The target is HycA, a formate hydrogenlyase regulatory protein from Actinomycetes, and the sequence used here may be a single domain of it. The site is made largely of loops, with some strand and helix, and mixes aromatic side chains with charges of both signs.

The target sequence is: MRLPDVIPIKYEPDYRTGRIGRHAGGQFFADITGAYQEGVRPGRDWRNQQRIYAVLHLFDEIGHHTGSNLRFTGFRGDSPAAVEAAEQVLSNWLAGLDAVTNCSIGIRPFRVDFDNVVFGLIDETTDDPDEGHGGPWAELYPQRLGFYEPWNGEYDT

The starting design is a 73-residue helical minibinder: SYSKKTVFRLLYILEQYQPPIDPENARIFEIMVQLRFLKLPKEEKNQKVDELVKLVKARYPELAEEIDKVLNQ

Predicted complex (target, then binder):
Amino acid sequence: MRLPDVIPIKYEPDYRTGRIGRHAGGQFFADITGAYQEGVRPGRDWRNQQRIYAVLHLFDEIGHHTGSNLRFTGFRGDSPAAVEAAEQVLSNWLAGLDAVTNCSIGIRPFRVDFDNVVFGLIDETTDDPDEGHGGPWAELYPQRLGFYEPWNGEYDT
Amino acid sequence: SYSKKTVFRLLYILEQYQPPIDPENARIFEIMVQLRFLKLPKEEKNQKVDELVKLVKARYPELAEEIDKVLNQ
């Protein structure tokens, strides 16, 4: 079994997908998220290892990734300042989009490597019953949102 | 063996409960972050889930039934 070409993502204003939708140029996915650089293993000092990012991914009307704006704004241990900085950066980016409407979107898998952090919607399907969901699985990074059958846009966190 | 879906649902229970970030919960949060962000080998993932469940049930016994429902899928 394999992923559908386009993965629905449900608009959920009060959870993890509250800043997604459409604009004049297509679709967008915005978030403020924590992340770890590749090779970093969070330990007891995890708050000072977790980087905070403002994230804006852009897509055309049929879900192909067309670009991303990504910015590191501080560590989780520097909150609320790091989060407030990310909010301002993201607000400025979103102000640059025309005709914004928040709604569910449909996007294709994509990957962006930035700051030694992986961003994107990645096919994580595996036949290994101990690692998989038992079927196709797409995962949004670095937030780790998991999408699966019946592809109705709902996700596990 | 714990599936990705089972791990994610366990973490959701804890995230909604909002335990305080304090010294008594330090190991709980360390494990939660590791399970959330790392691609752990199967044996390590299973050991961390087992440890997390043990710590959470001891600290927050009111969550035990909900946790067991998730683990028995």

The binder's first helix lies against target W137, R144 and the end of the chain, D156 and T157. Its second helix meets target Y36, P42 and W46, and its third reaches target R41 and D130. Every structure and every effect on binding here comes from a model's assessment of the interface, not from measurement. Substitutions are always in the binder, and each variant is built from, and compared with, the best design so far.

What do K4A, V33A and L38H do together? They are predicted to weaken binding greatly. In the starting design, K4 forms salt bridges with target E124 and E139, V33 nestles among target Y36, P42 and W46, and L38 rests against target R41 and P42. The model cannot place the variant reliably. Lost charge pairing and lost hydrophobic surface are both plausible causes.

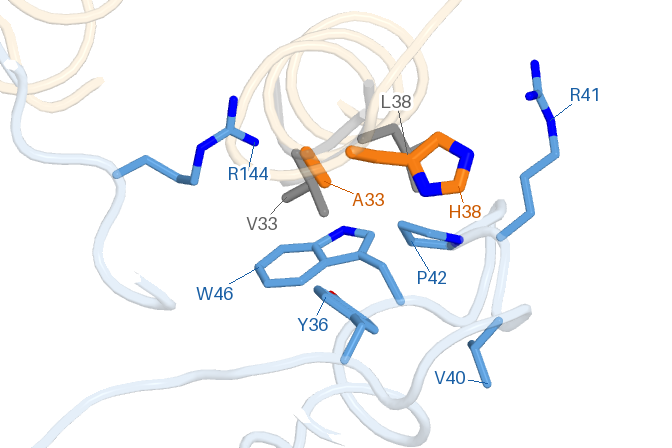
L38H and V33A are laid onto the earlier pose near target Y36, R41, P42 and W46, with old side chains gray, new ones orange and target residues blue. Here and below, any dashes link polar atoms that lie close in one sampled model; some don't hold up in repeat predictions, and the text doesn't count them.

How about K4G with F8W, both in the first helix? This variant is much less likely to bind, by the model. F8 sits among target W137, E139, R144, D156 and T157, whereas the tryptophan lies against target Y15 and R16. G4 loses the lysine's salt bridges, and its backbone hydrogen-bonds to target Y15 and D156. Such different partners suggest that the helix has shifted.

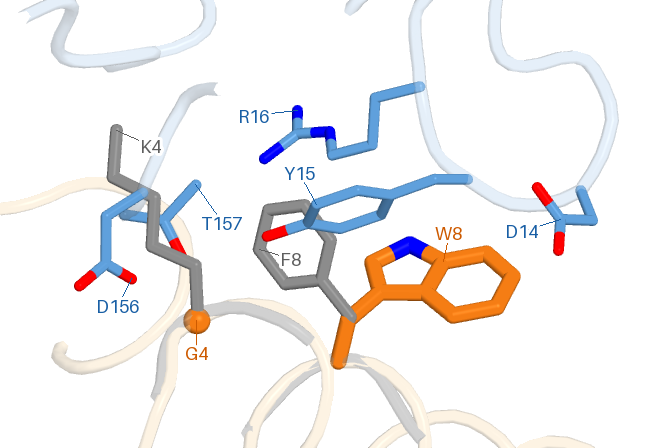
F8W and K4G appear near target Y15, R16 and D156, with the old binder laid onto the new pose.

What happens with F8H, R36A and E44A? Predicted binding falls steeply. H8 hydrogen-bonds to target Y15 and T157 but gives up most of the phenylalanine's packing. A36 loses the arginine's hydrogen bonds with target R144 and T157, and A44 cannot pair with target R41. The separate costs are unknown.

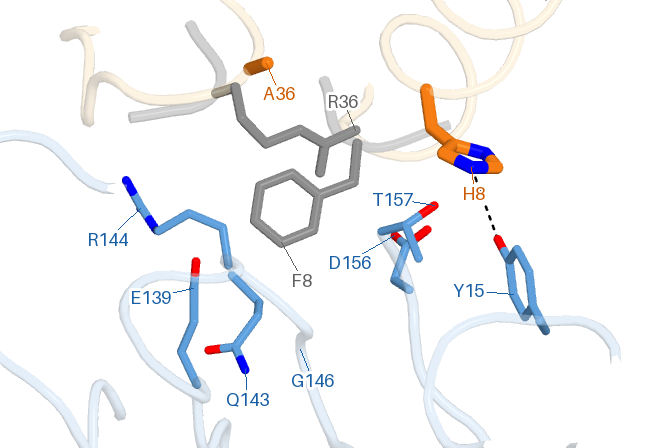
F8H and R36A are shown with target Y15, E139, R144 and T157.

How do Y12R, R36K and V53A fare? They are predicted to strengthen binding, and this becomes the best design so far. R12 lies against target Y15, as the tyrosine did. K36 keeps a hydrogen bond from its backbone to target R144, but loses target T157 and sits near the like charge of target R16. Position 53, in the third helix, has no lasting target contact either way. These contacts do not explain the gain.

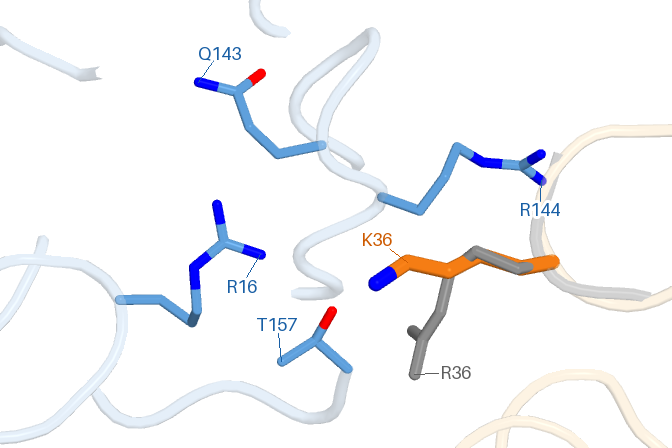
R36K is shown beside target R16, Q143, R144 and T157.

With those carried forward, what do S1K, R9N and R12V do? The result is expected to be a far weaker binder. S1 touched target D130, R9 formed a salt bridge with target D156, and R12 leaned on target Y15. None of the replacements holds a contact. At positions 9 and 12, the shorter, uncharged side chains probably lack the reach.

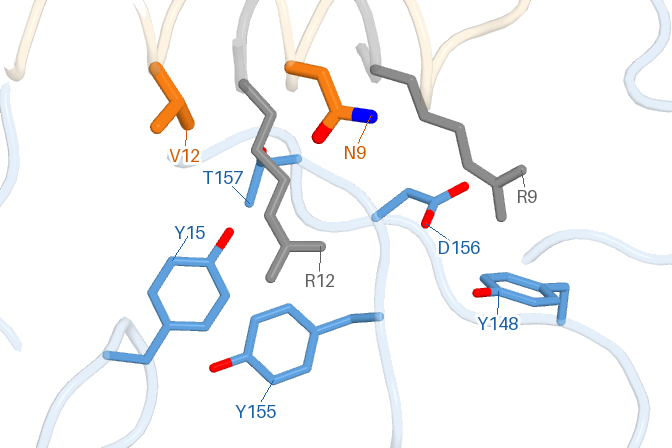
R12V and R9N are shown with target Y15, Y155 and D156.

What about F37Y with K42M? The pair is predicted to impair binding. At the end of the second helix, Y37 keeps the phenylalanine's contacts with target G34 and Y36, and its backbone hydrogen-bonds to target R144. M42 still touches target D130 but cannot form the lysine's salt bridge. That loss may matter in this setting, though neither substitution is tested alone.

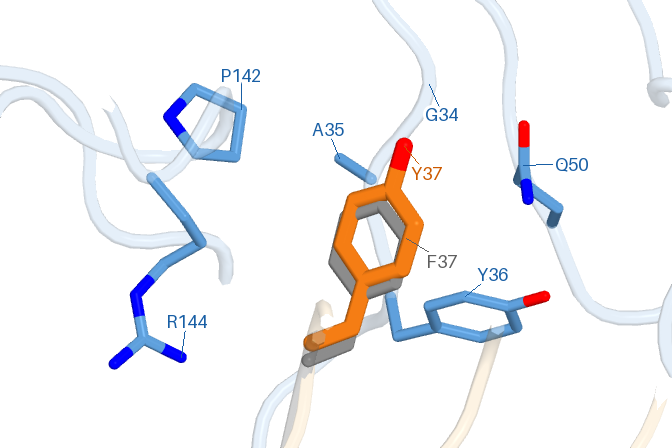
F37Y is shown among target G34, Y36 and R144.

Where do R9K and K36L lead? By the model, to a design much less likely to bind. K9 keeps the positive charge yet loses the salt bridge to target D156, suggesting that arginine's longer reach and broad tip matter. L36 only grazes target R144, without the backbone hydrogen bond, and binder F8 also loses touch with that arginine.

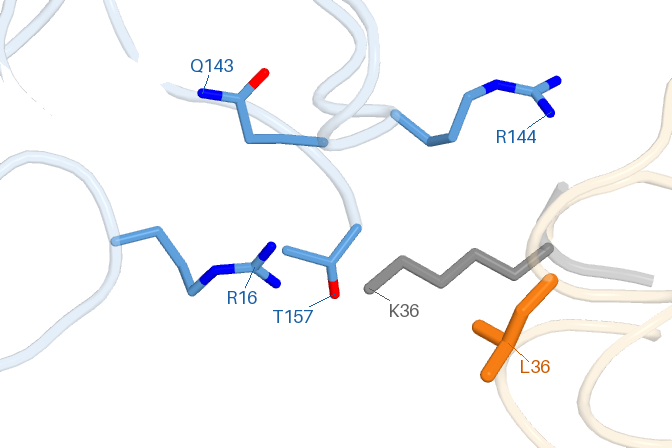
K36L is shown near target R16, Q143 and R144.

What is the effect of I21F, E30S and F37I? They are predicted to weaken binding severely. Beforehand, I21 brushes target W46 and R47 from a loop, E30 lies along target G43 and R44, and F37 meets target G34 and Y36. The variant has no dependable pose. A branched isoleucine may be a poor stand-in for the flat ring at 37, but the other substitutions could matter as much.

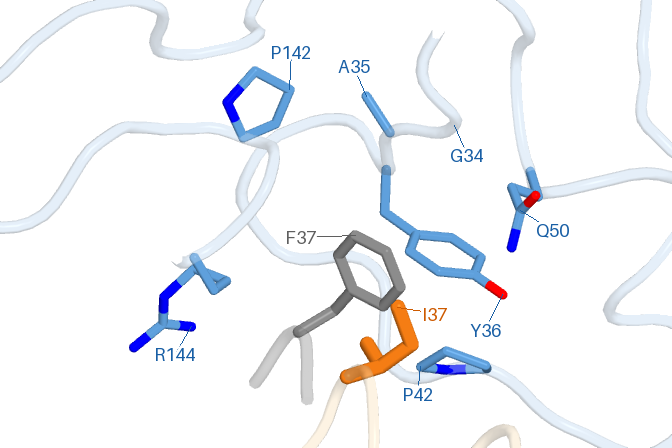
F37I is shown with target G34, Y36, P42 and R144.

How do two tyrosines, K36Y and L38Y, work out? The model expects a much weaker binder. The tyrosine at binder position 36 hydrogen-bonds to target R16 and the backbone of target Q143, while Y38 adds target V40 to the leucine's contacts. However, the backbone bond to target R144 goes, as does binder R9's salt bridge with target D156. Fitting the bulky rings may disturb the first helix's contacts.

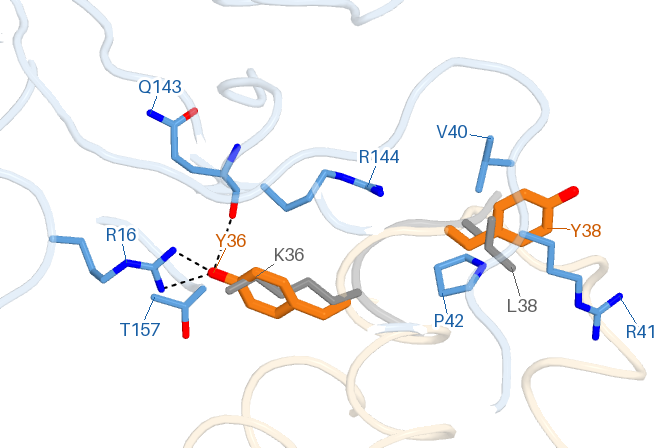
L38Y and K36Y are shown with target R16, V40, R41, P42 and Q143.

What do S1K, S3Q and K4S do at the binder's N terminus? They are predicted to impair binding heavily. Positions 1 and 3 lose touch with target D130 and G132. S4 merely skims target H133, where lysine paired with target E124 and E139 and lay against W137. Binder F8 and R9 lose contacts too, which suggests that a long, positive residue at 4 helps seat this helix.

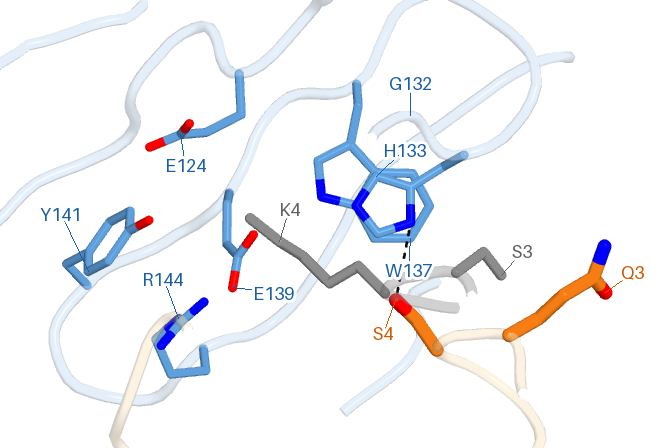
K4S and S3Q are shown near target E124, G132, H133, W137 and E139.

And K5S, K36Q, E44D and K45R? Binding becomes far less likely, by the model. S5 trades the lysine's contact with target W137 and Y148 for a backbone hydrogen bond to target H133. Q36 keeps the backbone bond to target R144. D44 loses the salt bridge to target R41, while R45 gains one to target E131. Binder K4 and F8 also shed contacts, so a loosened first helix may again be involved.

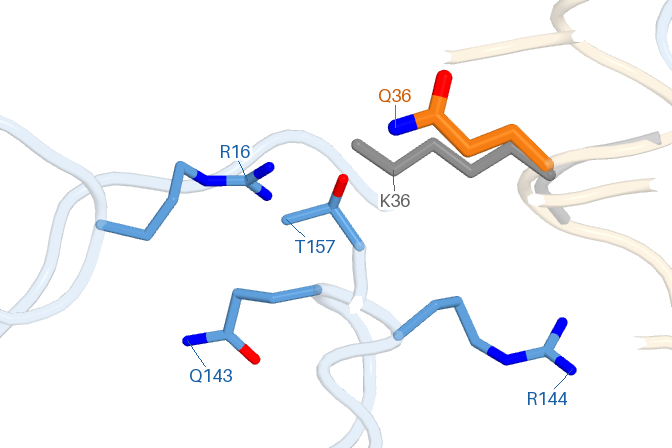
K36Q is shown beside target R16, Q143 and R144.

What comes of S1G and F29I, along with the reversions K36R and A53V? This variant is expected to be a weaker binder. G1 keeps little of the contact with target D130, I29 still meets target W46, and V53 stays clear of the target. R36 regains a hydrogen bond to target T157. The contacts offer no clear cause, though the result fits the earlier gain with K36 and A53.

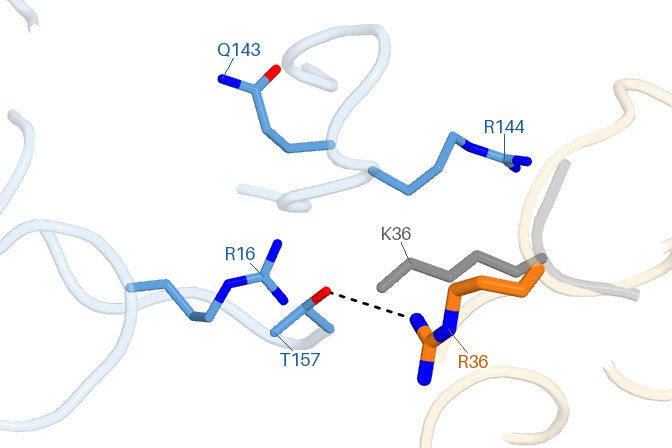
K36R is shown with target R16, R144 and T157.

How do the loop substitutions I21R and L40I fare? They are predicted to weaken binding sharply. R21 puts a positive charge near target R47, which the isoleucine only brushed, so repulsion is a reasonable suspect. Position 40 stays in marginal contact with target R41. Farther off, binder K4, F8 and R9 lose contacts with target W137, R144 and D156, respectively.

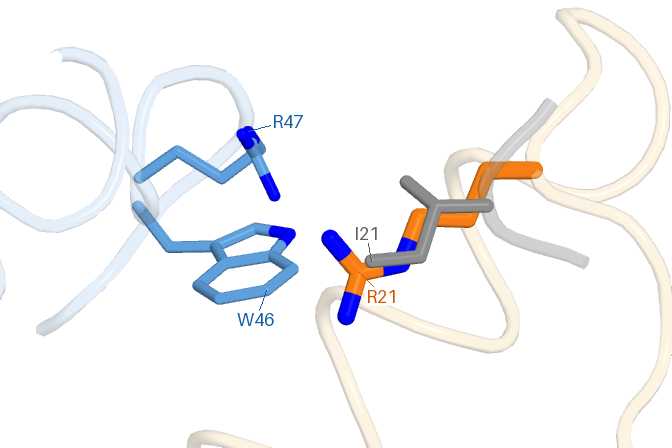
I21R is shown next to target W46 and R47.

What happens with K5E, F8H, F29Y and K42D? The model predicts a large loss of binding. E5 comes away from target W137 and Y148, and H8 retains only target T157. Y29 still meets target W46. D42 exchanges a salt bridge with target D130 for a like-charge encounter with target E131, and binder R9 loses its salt bridge. New negative charges probably suit this acidic region poorly.

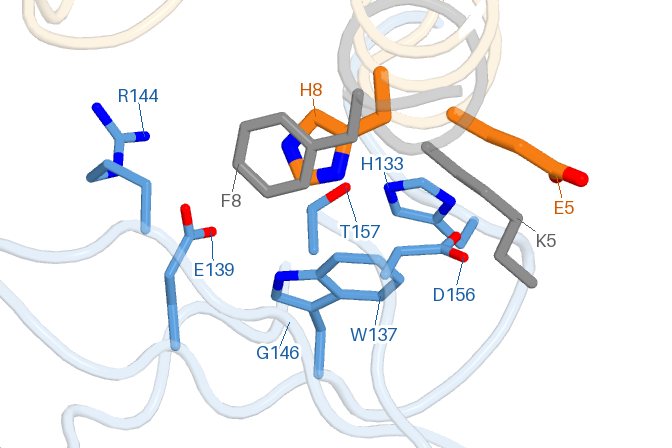
F8H and K5E are shown among target H133, W137, R144 and T157.

What about E30D and L40A? The variant is far less likely to bind, by the model, which finds no convincing placement for it. E30 lay along target G43 and R44, and aspartate may be too short to do the same. L40 hardly reached the target, so any cost there might come from the binder's own fold.

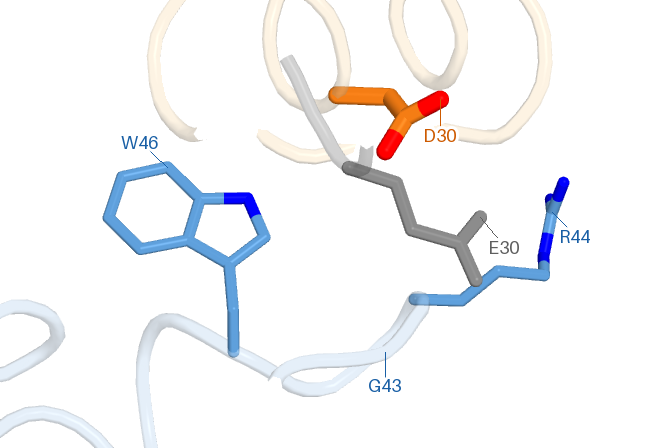
E30D is shown near target G43, R44 and W46.

Where do Y2F, R9F, Q34R and F37V take the design? It is expected to be a much weaker binder. Its pose is too uncertain to read new contacts from. Y2 was peripheral, but R9 paired with target D156, Q34 hydrogen-bonded to the backbone of target P42, and F37 lay against target G34 and Y36. Disturbing both helices' contacts at once may be too much.

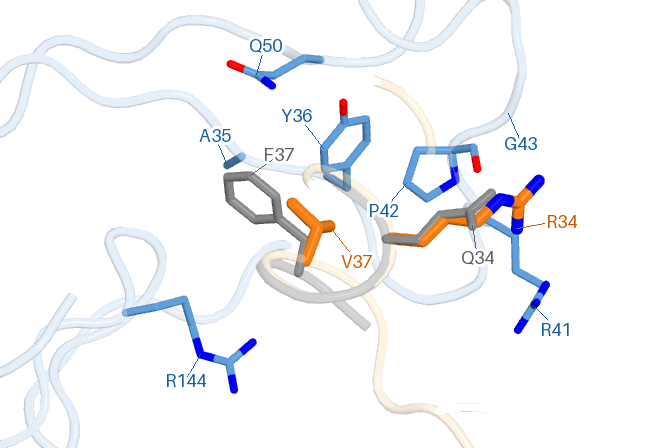
F37V and Q34R are laid onto the earlier pose near target Y36, P42 and R144.

What do E15M, F29L, F37Y and K42M do together? They are predicted to improve binding, giving a new best design so far. M15 reaches target Y15, where glutamate had no lasting contact, and methionine's flexible, nonpolar chain suits an aromatic face. L29 keeps target W46, Y37 lies against target Y36 and R144, and M42 touches target D130 without a salt bridge.

Elsewhere, binder K4 and F8 gain backbone-to-backbone hydrogen bonds with target G132 and T157, and binder R12 pairs with target E12, while binder K39 and E44 lose their salt bridges. Since F37Y and K42M by themselves lowered predicted binding in the same parent, the turnaround depends on E15M, F29L or both.

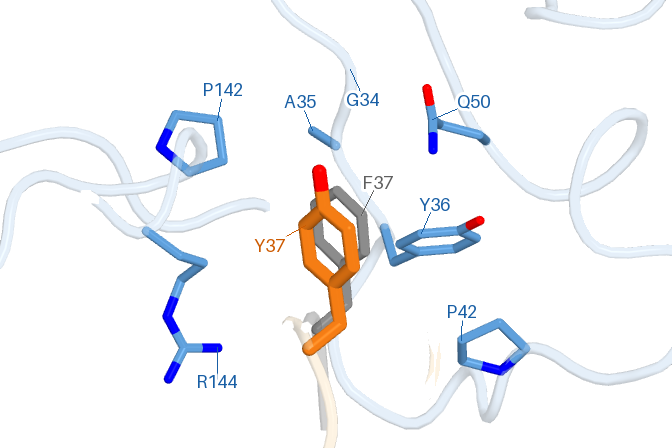
F37Y is shown with target Y36, P42, Q50 and R144.

On that background, how do P19I and L38I fare? The variant is expected to be a stronger binder, and both substitutions are kept. Loop position 19 remains away from the target, and I38 rests on target R41 and P42 as leucine did. Its neighbor, binder K39, gains a salt bridge with target E131. A subtle change in loop shape could be responsible, but neither substitution can be credited alone.

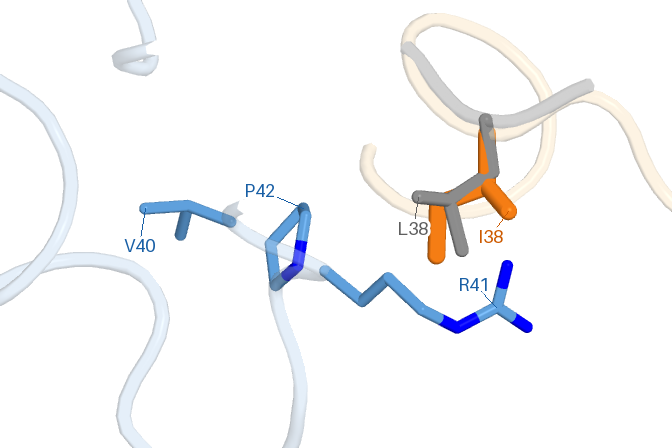
L38I is shown beside target V40, R41 and P42.

That variant is the best design overall. It carries Y12R, E15M, P19I, F29L, R36K, F37Y, L38I, K42M and V53A, has a confidently modelled interface, and is predicted to be far more likely to bind than the starting design.

Its sequence is: SYSKKTVFRLLRILMQYQIPIDPENARILEIMVQLKYIKLPMEEKNQKVDELAKLVKARYPELAEEIDKVLNQ

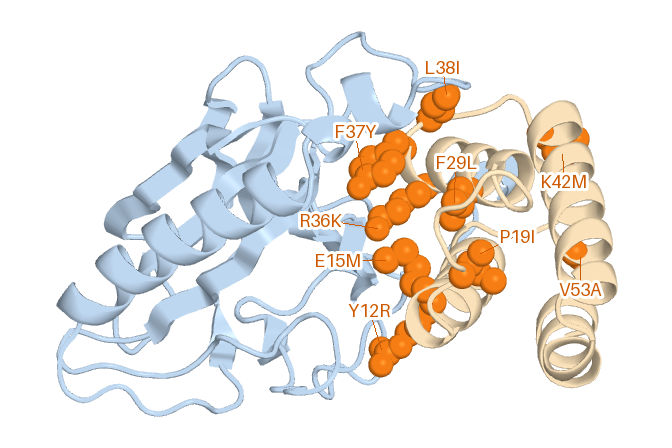
The whole final complex shows the target in pale blue and the binder in pale orange, with side chains that differ from the start as orange spheres.

So what does this target want from a binder? Because substitutions always came in groups, preferences at single positions are inferences. On the first helix, the predictions favor a phenylalanine surrounded by long, positive side chains. F8 fits among target W137, R144 and T157, while K4 pairs with target E139, K5 lies on target W137 and Y148, R9 pairs with target D156, and R12 with target E12. Nonpolar M15 extends this face over target Y15.

Along the second helix and the following loop, the predictions favor hydrophobic cover for target Y36, P42 and W46, supplied by L29, V33, an aromatic ring at 37 and I38. Binder E30, Q34 and K36 add hydrogen bonds to the target's backbone, and K39 pairs with target E131. The third helix's salt bridges appear dispensable when other contacts make up for them.

The predictions argue against shortening K4 or K5, replacing F8 with histidine or tryptophan, or exchanging R9, even for lysine. They also disfavor variants with a neutral residue at 36, a shorter one at 30 or no ring at 37, and those that put like charges beside target R47 or E131. A new local contact seldom helps predicted binding if the first helix loses its hold in the process.